# Recognition of a bacterial single-strand binding protein by a nanobody

How does a binder complement a surface on which greasy, polar and charged groups lie side by side? The site in this case, on a bacterial protein of the single-strand binding protein family, presented aromatic rings among lysines, asparagines and a glutamate on β-strands and loops. Covering the rings can release water favorably, but each polar group buried along with them needs a partner to replace the water it loses.

Target sequence, possibly a single domain: MQKEMLNINGNLINEVEIKVIKGKDGEVKAANFTLFRKMGKVGEKKKEYINCNVYGEKVEFTKEFEKGDFIHVFGYFKEVKKEDKSYRNFIVKHLNKADKTVNEEEE

Starting nanobody: EVQLVESGGRLVRTGGSLRLSCAASGDTSRIVLYGWFRQAPGKEREVVAEILSAGSITWHADFVKGRFTISRDNAKNTVYLQMNSLKPEDTAVYYCAADTLGGSGEIEKHWGQGTQVTVSS

Modelled complex:
Amino acid sequence: MQKEMLNINGNLINEVEIKVIKGKDGEVKAANFTLFRKMGKVGEKKKEYINCNVYGEKVEFTKEFEKGDFIHVFGYFKEVKKEDKSYRNFIVKHLNKADKTVNEEEE
Amino acid sequence: EVQLVESGGRLVRTGGSLRLSCAASGDTSRIVLYGWFRQAPGKEREVVAEILSAGSITWHADFVKGRFTISRDNAKNTVYLQMNSLKPEDTAVYYCAADTLGGSGEIEKHWGQGTQVTVSS
């Protein structure tokens, strides 16, 4: 299946959880965090929670993240079945913190 | 489990001000978002304002146009709605809401019982 690559911006709502998991070729670092955004047409925006997973060397970039930070992620959604329920996880290929001077938000 | 209790709703005159409070209790560490909603007679419940549980990030509905301000005090697990320049059209039951993030990534919404705000001409 082809993956649709997406750019998503949102605010970090929880602390990044970092763990080591067993991969095919040994141990791999993984980071999990959730972003919040409002999306939609002017005057009728809908909120969206995006559960993000980062693997490998890019996990090191997540260590500077703090709750409330404005985060950009690039990647794709992957459906995950857990306890007979389906969830969407966003598999991150590229990420960065937004520059606060660009937005002038009070944070 | 999370419980939300609103207070502060009452009768006020047009142009007046009112502050609503919502106290959260129970497993509040999982709360990621607070909100104020309102439901006027004969209308659907609508979002008024929302605030993240961390940082100072807020959203306000266009119809309040800077008249209403959401805020929070995390030490007290309390969220507020400051309402200024009240109009008769603001008459509604106001509900506090909270979203919790579970261990499986699920989002659950919790509601208070509501507090009546009535704005008289």

All structures and effects on binding were computed by modelling and scoring the interface, and none was measured. Numbering is sequential along each chain rather than by an antibody scheme, and residues belong to the binder unless identified as the target's. Each round began from the best design so far.

## Round 1: Trp59→Met

Trp59→Met, in CDR2, was predicted to be deleterious, and the starting design was retained. Methionine still lay against target Phe36 and Lys38, but nearby Ile57 lost its contact with target Asn11. A broad, rigid indole probably covered the phenyl ring and the lysine's hydrocarbon stem better than a thin, flexible chain could.

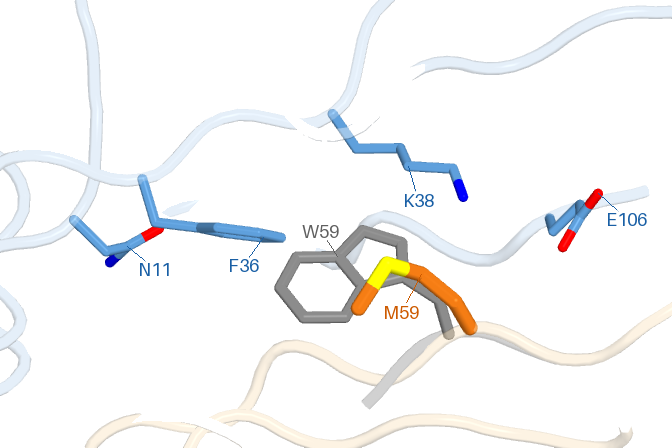
Trp59→Met, with the old side chain in gray, the new one in orange, and target Asn11, Phe36, Lys38 and Glu106 in blue. The close-ups each come from a single predicted structure, whose polar contacts are dashed; a bond that most other predictions lack is treated as absent in the text.

## Round 2: Ser29→Asp/Gly105→Arg

The pair Ser29→Asp/Gly105→Arg ranked higher and was carried forward. Position 29, in CDR1, made no lasting contact with either residue. In CDR3, where glycine had lacked a steady partner, Arg105 formed a salt bridge with target Glu17, hydrogen-bonded to target Asn32 and rested against target Asn32 and Asn51. Reaching this polar patch plausibly explained the gain, although the changes were not tested separately.

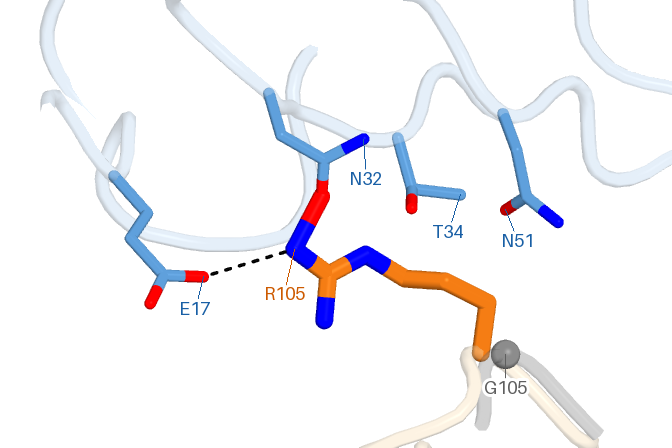
Gly105→Arg with target Glu17, Asn32, Thr34 and Asn51.

## Round 3: Thr58→His/Trp59→Arg

Thr58→His/Trp59→Arg, in CDR2, was computed to be strongly unfavorable and was discarded. The nanobody adopted a different pose, without the main-chain hydrogen bond between position 58 and target Glu104. Instead of covering target Phe36 and Lys38, Arg59 met target Asn14, Glu15 and Asn32. Replacing an aromatic group with a cation beside a target lysine may have dislodged the binder, though His58 could also have contributed.

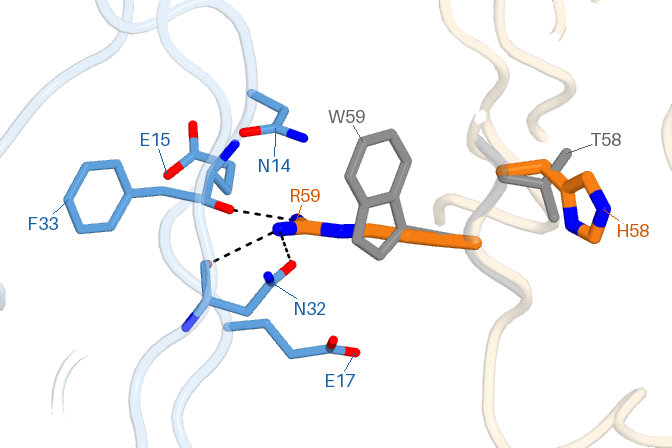
Thr58→His/Trp59→Arg, with the old binder laid onto the new pose, beside target Asn14, Glu15, Glu17 and Asn32.

## Round 4: Glu50→Asp/Asp99→Ile

By the score, Glu50→Asp/Asp99→Ile was far inferior and was dropped. The shorter acid at position 50, in CDR2, still paired with target Lys38 and Lys47. In CDR3, Ile99 stayed against target Tyr49 but could reproduce neither the aspartate's hydrogen bond to it nor the salt bridge with target Lys47. Leu33 and Lys109 also lost touch with that lysine. The missing carboxylate was the likelier cause, but it was not isolated.

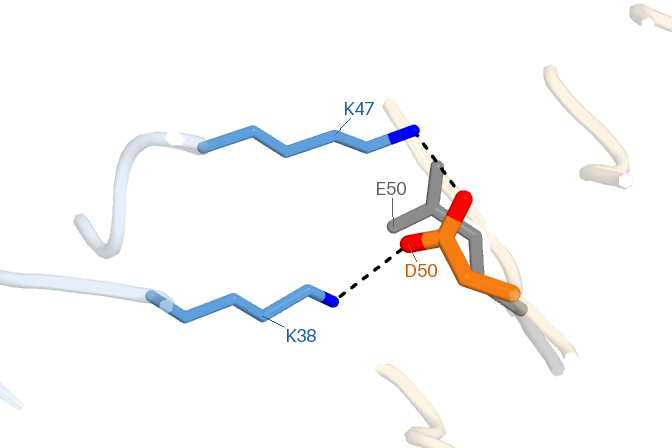
Glu50→Asp with target Lys38 and Lys47.

## Round 5: Leu33→Ile/Thr58→Asn

With Leu33→Ile/Thr58→Asn, the design ranked much lower, and neither change was kept. Leu33, in CDR1, had touched target Phe36 and Lys47, whereas isoleucine touched target Phe36 and Tyr49, and Asp99 lost its packing against that tyrosine. Asn58 gave up the main-chain hydrogen bond to target Glu104 and only grazed target Glu105. Branching nearer the backbone at position 33 may have disturbed the fit around Asp99, but either change could have been responsible.

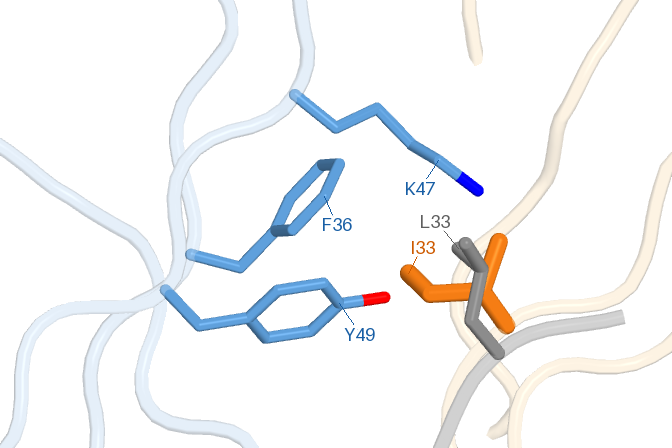
Leu33→Ile with target Phe36, Lys47 and Tyr49.

## Round 6: Ile57→Asp

Ile57→Asp, in CDR2, was predicted to be beneficial and joined the best design so far. Isoleucine had merely brushed target Asn11 and Thr101, while aspartate formed a hydrogen bond with target Asn11. This single change suggested that a small hydrogen-bond acceptor suited these polar surroundings better than a poorly buried hydrocarbon.

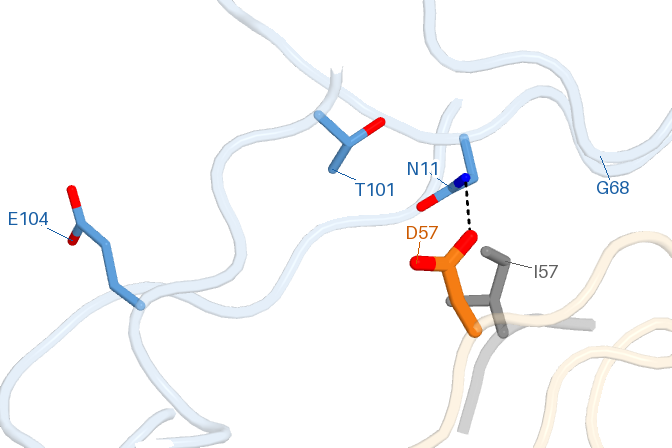
Ile57→Asp with target Asn11, Gly68, Thr101 and Glu104.

## Round 7: Ser104→Asp

The CDR3 change Ser104→Asp was predicted to be neutral and was not adopted. Neither side chain engaged the target steadily. A salt bridge appeared between binder Glu106 and target Lys85 without evident benefit, perhaps because an exposed ion pair gains little over separately hydrated charges.

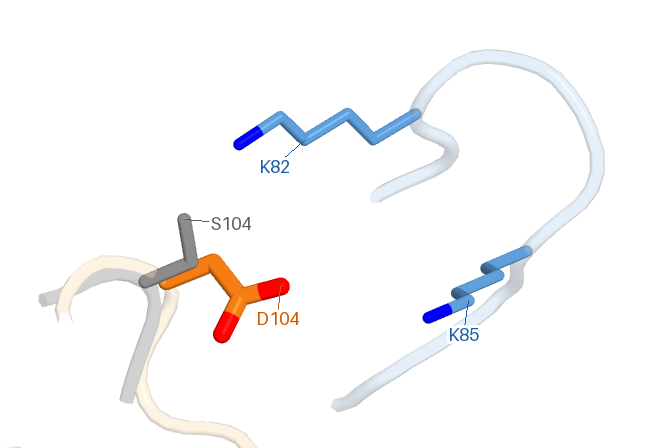
Ser104→Asp with target Lys82 and Lys85.

## Round 8: Leu33→Gln/Ala54→Phe

Leu33→Gln/Ala54→Phe was computed to be highly unfavorable and was rejected. Leu33 had rested on target Phe36, and Ala54, in CDR2, on target Lys67. The variant could not be placed reliably, so its contacts offered no explanation. An amide against the aromatic ring and excess bulk at position 54 were both possible causes.

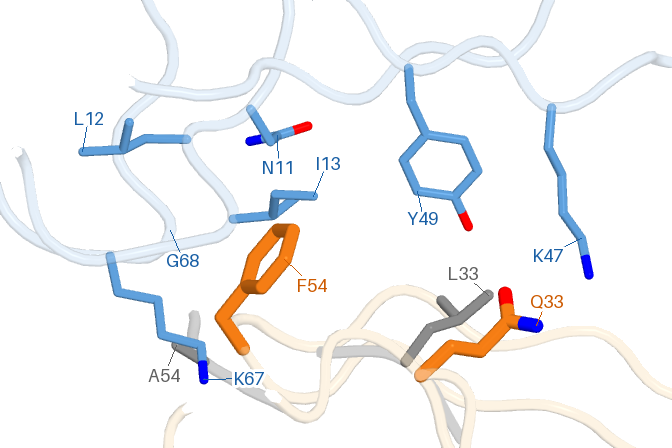
Leu33→Gln/Ala54→Phe with target Asn11, Ile13, Lys47, Tyr49 and Lys67.

## Round 9: Leu33→Asn

Leu33→Asn ranked lower and was set aside. Asparagine made a hydrogen bond to target Tyr49 but gave up leucine's contact with target Phe36. The new bond apparently did not repay the loss of nonpolar packing and the cost of dehydrating an amide.

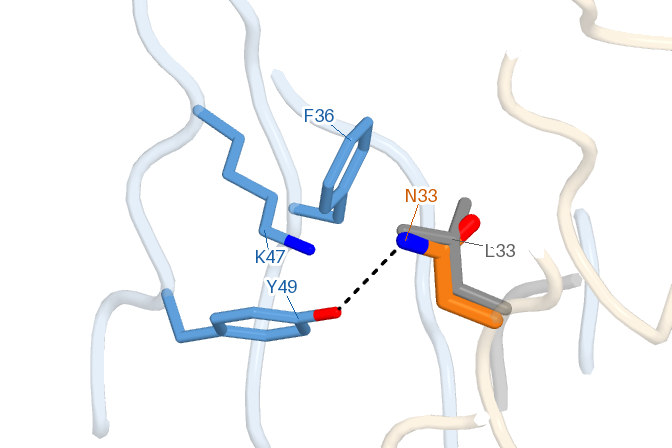
Leu33→Asn with target Phe36, Lys47 and Tyr49.

## Round 10: Arg105→His

Arg105→His left the ranking essentially unchanged, so arginine stayed. Histidine lost the salt bridge with target Glu17, but remained against target Asn51 and hydrogen-bonded to target Asn32. The ion pair therefore seemed replaceable by another polar contact.

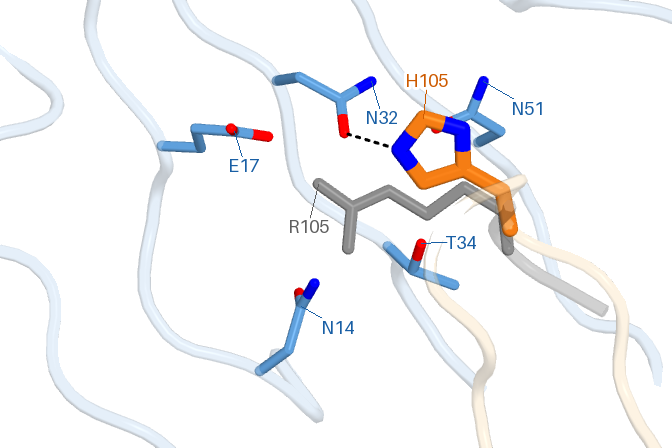
Arg105→His with target Asn14, Glu17, Asn32, Thr34 and Asn51.

## Round 11: Val32→Ile/Trp59→Lys

The combination Val32→Ile/Trp59→Lys was predicted to be strongly deleterious and was discarded. Val32, in CDR1, had sat against target Ile13 and Tyr49. In the variant's altered pose, Ile32 touched target Ile13 and Phe36, with a backbone hydrogen bond to target Tyr49. Lys59 paired with target Glu17, away from the tryptophan's former partners. As in round 3, a cation at position 59 accompanied a change of pose, which suggested an anchoring role for tryptophan without isolating it.

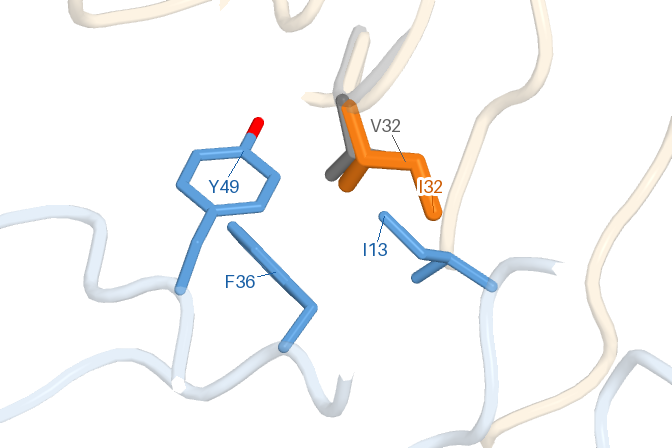
Val32→Ile, with the old binder laid onto the new pose, beside target Ile13, Phe36 and Tyr49.

## Round 12: Val32→Leu/Asp99→Arg

Val32→Leu/Asp99→Arg ranked far below the best design so far and was dropped. No dependable binding arrangement emerged. Judging from the earlier contacts, arginine would have put a positive charge where aspartate had paired with target Lys47, and leucine might have crowded target Ile13 and Tyr49.

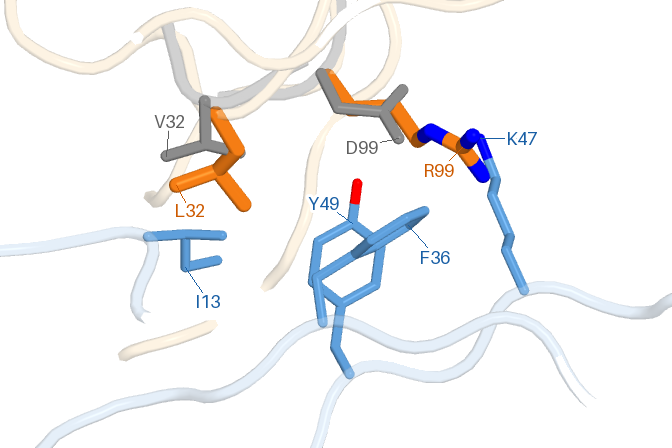
Val32→Leu/Asp99→Arg, with the variant laid onto the earlier design's pose, beside target Ile13, Phe36, Lys47 and Tyr49.

## Round 13: Arg105→Gln

By the score, Arg105→Gln was about equivalent, and arginine again remained. Glutamine hydrogen-bonded to target Asn32 in place of arginine's contacts with target Glu17 and Asn51. Together with round 10, this implied that several polar side chains could serve here and that a positive charge was optional.

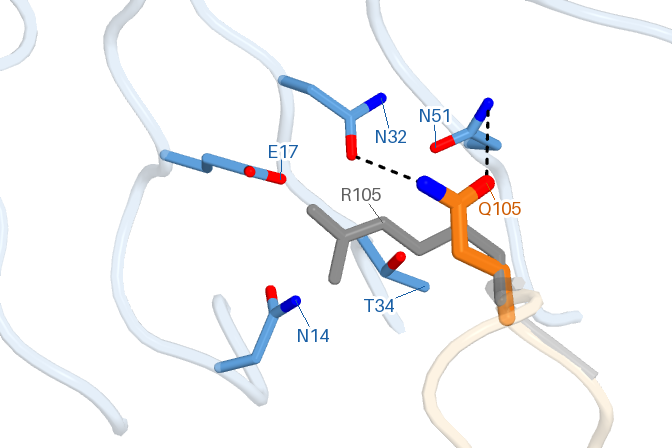
Arg105→Gln with target Asn14, Glu17, Asn32, Thr34 and Asn51.

## Round 14: Asp99→Arg/Lys109→Thr

Asp99→Arg/Lys109→Thr, in CDR3, was computed to be very unfavorable and was not kept. Threonine removed a positive charge from the vicinity of target Lys47, but Arg99 introduced another. The aspartate's salt bridge to that lysine and its contacts with target Tyr49 disappeared. Exchanging attraction for repulsion at position 99 probably outweighed any relief at position 109.

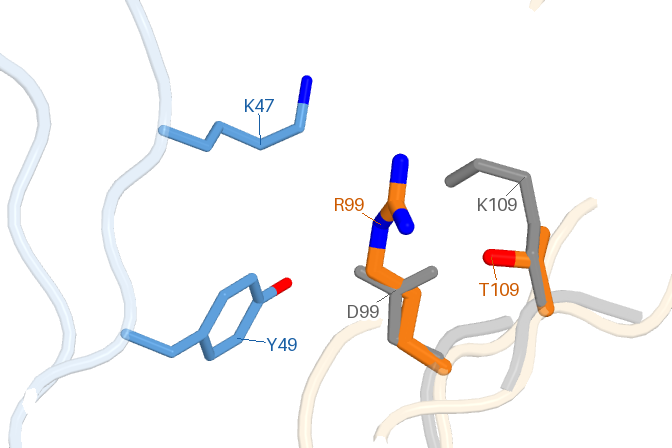
Asp99→Arg/Lys109→Thr with target Lys47 and Tyr49.

## Round 15: Val32→Trp

Val32→Trp was predicted to be severely deleterious, and valine was retained. The indole kept the contacts with target Ile13 and Tyr49 and also reached target Phe36. However, Leu33 lost that phenylalanine, and Asp99 lost both its hydrogen bond and its packing with target Tyr49. The large ring appeared to gain contact by displacing its neighbors.

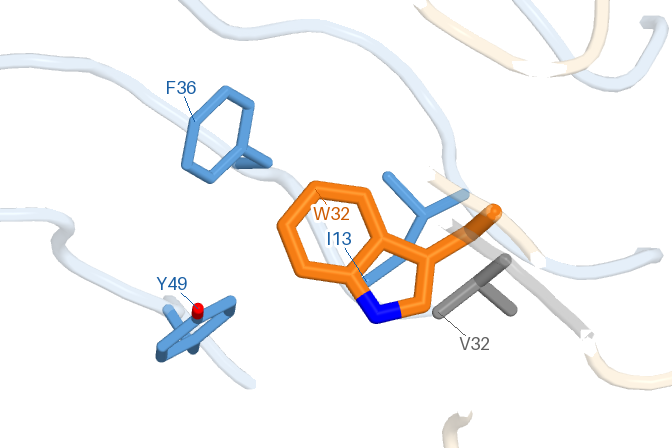
Val32→Trp with target Ile13, Phe36 and Tyr49.

## Round 16: Leu33→Gly/Asp99→Tyr

The design bearing Leu33→Gly/Asp99→Tyr was far inferior by the score and was rejected. Its position on the target was too uncertain to interpret. Glycine removed the side chain that had covered target Phe36, and tyrosine removed the charge that had complemented target Lys47. Either loss might have been enough.

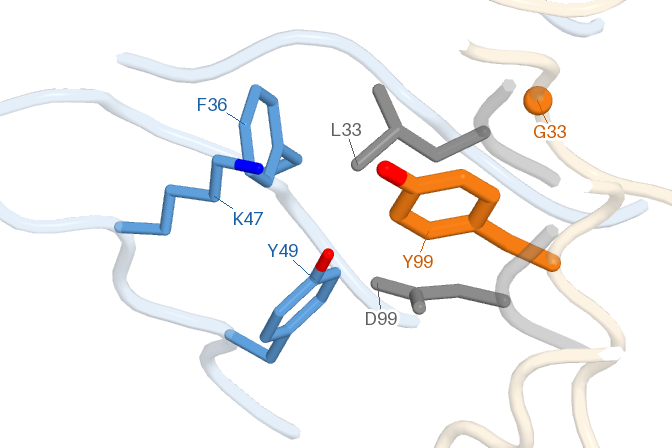
Leu33→Gly/Asp99→Tyr with target Phe36, Lys47 and Tyr49.

## Round 17: Gly103→Pro/Lys109→Gln

Gly103→Pro/Lys109→Gln, in CDR3, was computed to be favorable and was adopted. Lys109 had held a like charge near target Lys47, whereas uncharged glutamine made only glancing contact with it. Position 103 had no steady partner before or after. Reduced repulsion, stiffening of the loop by proline, or both could have produced the gain.

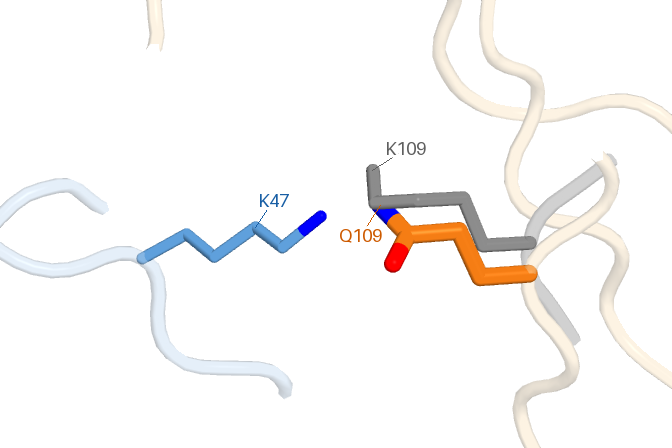
Lys109→Gln with target Lys47.

## The resulting design

The best design overall came from round 17 and carried Ser29→Asp/Ile57→Asp/Gly103→Pro/Gly105→Arg/Lys109→Gln. It ranked far higher than the starting nanobody, and its interface was predicted with confidence. In this model, Asp57 also formed a salt bridge with target Lys100.

Final nanobody: EVQLVESGGRLVRTGGSLRLSCAASGDTDRIVLYGWFRQAPGKEREVVAEILSAGSDTWHADFVKGRFTISRDNAKNTVYLQMNSLKPEDTAVYYCAADTLGPSREIEQHWGQGTQVTVSS

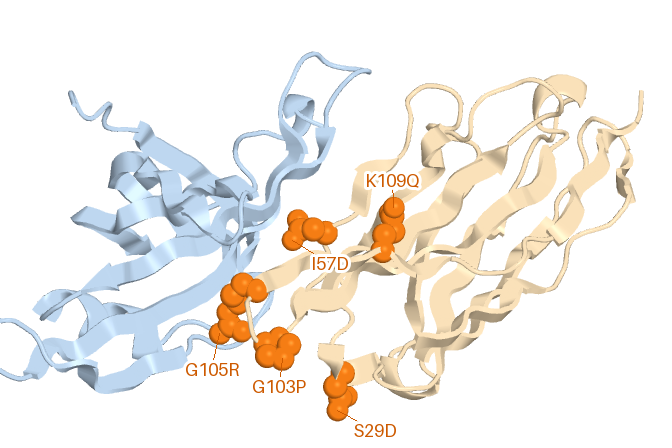
The whole final complex, with the target in pale blue, the binder in pale orange and the side chains that differ from the start as orange spheres.

## What this target asks of a binder

The predictions favored a closely fitted nonpolar center: compact Val32 against target Ile13 and Tyr49, Leu33 against target Phe36, and aromatic Trp59 across target Phe36 and Lys38. Single changes supported each of these preferences. Leu52, Ala54, Leu101 and Ile107 supplied further packing, but their individual contributions were not tested.

Around this center, the favored design answered the target's lysines with carboxylates. Glu50 paired with target Lys38 and Lys47, Asp99 engaged target Lys47 and Tyr49, and Asp57 met target Asn11 and Lys100. Only the benefit of Asp57 was isolated. Every variant lacking Asp99 ranked far lower, although each carried a second change. At position 105, arginine, histidine and glutamine served about equally near target Asn32, and an uncharged residue at position 109 was favored in combination with Pro103.

The predictions argued against great bulk at position 32, a polar residue at position 33, and replacement of Trp59 or Asp99, and they suggested keeping positive charge away from target Lys47. New contacts were a poor bargain when they came at the expense of the packing and charge pairing already in place.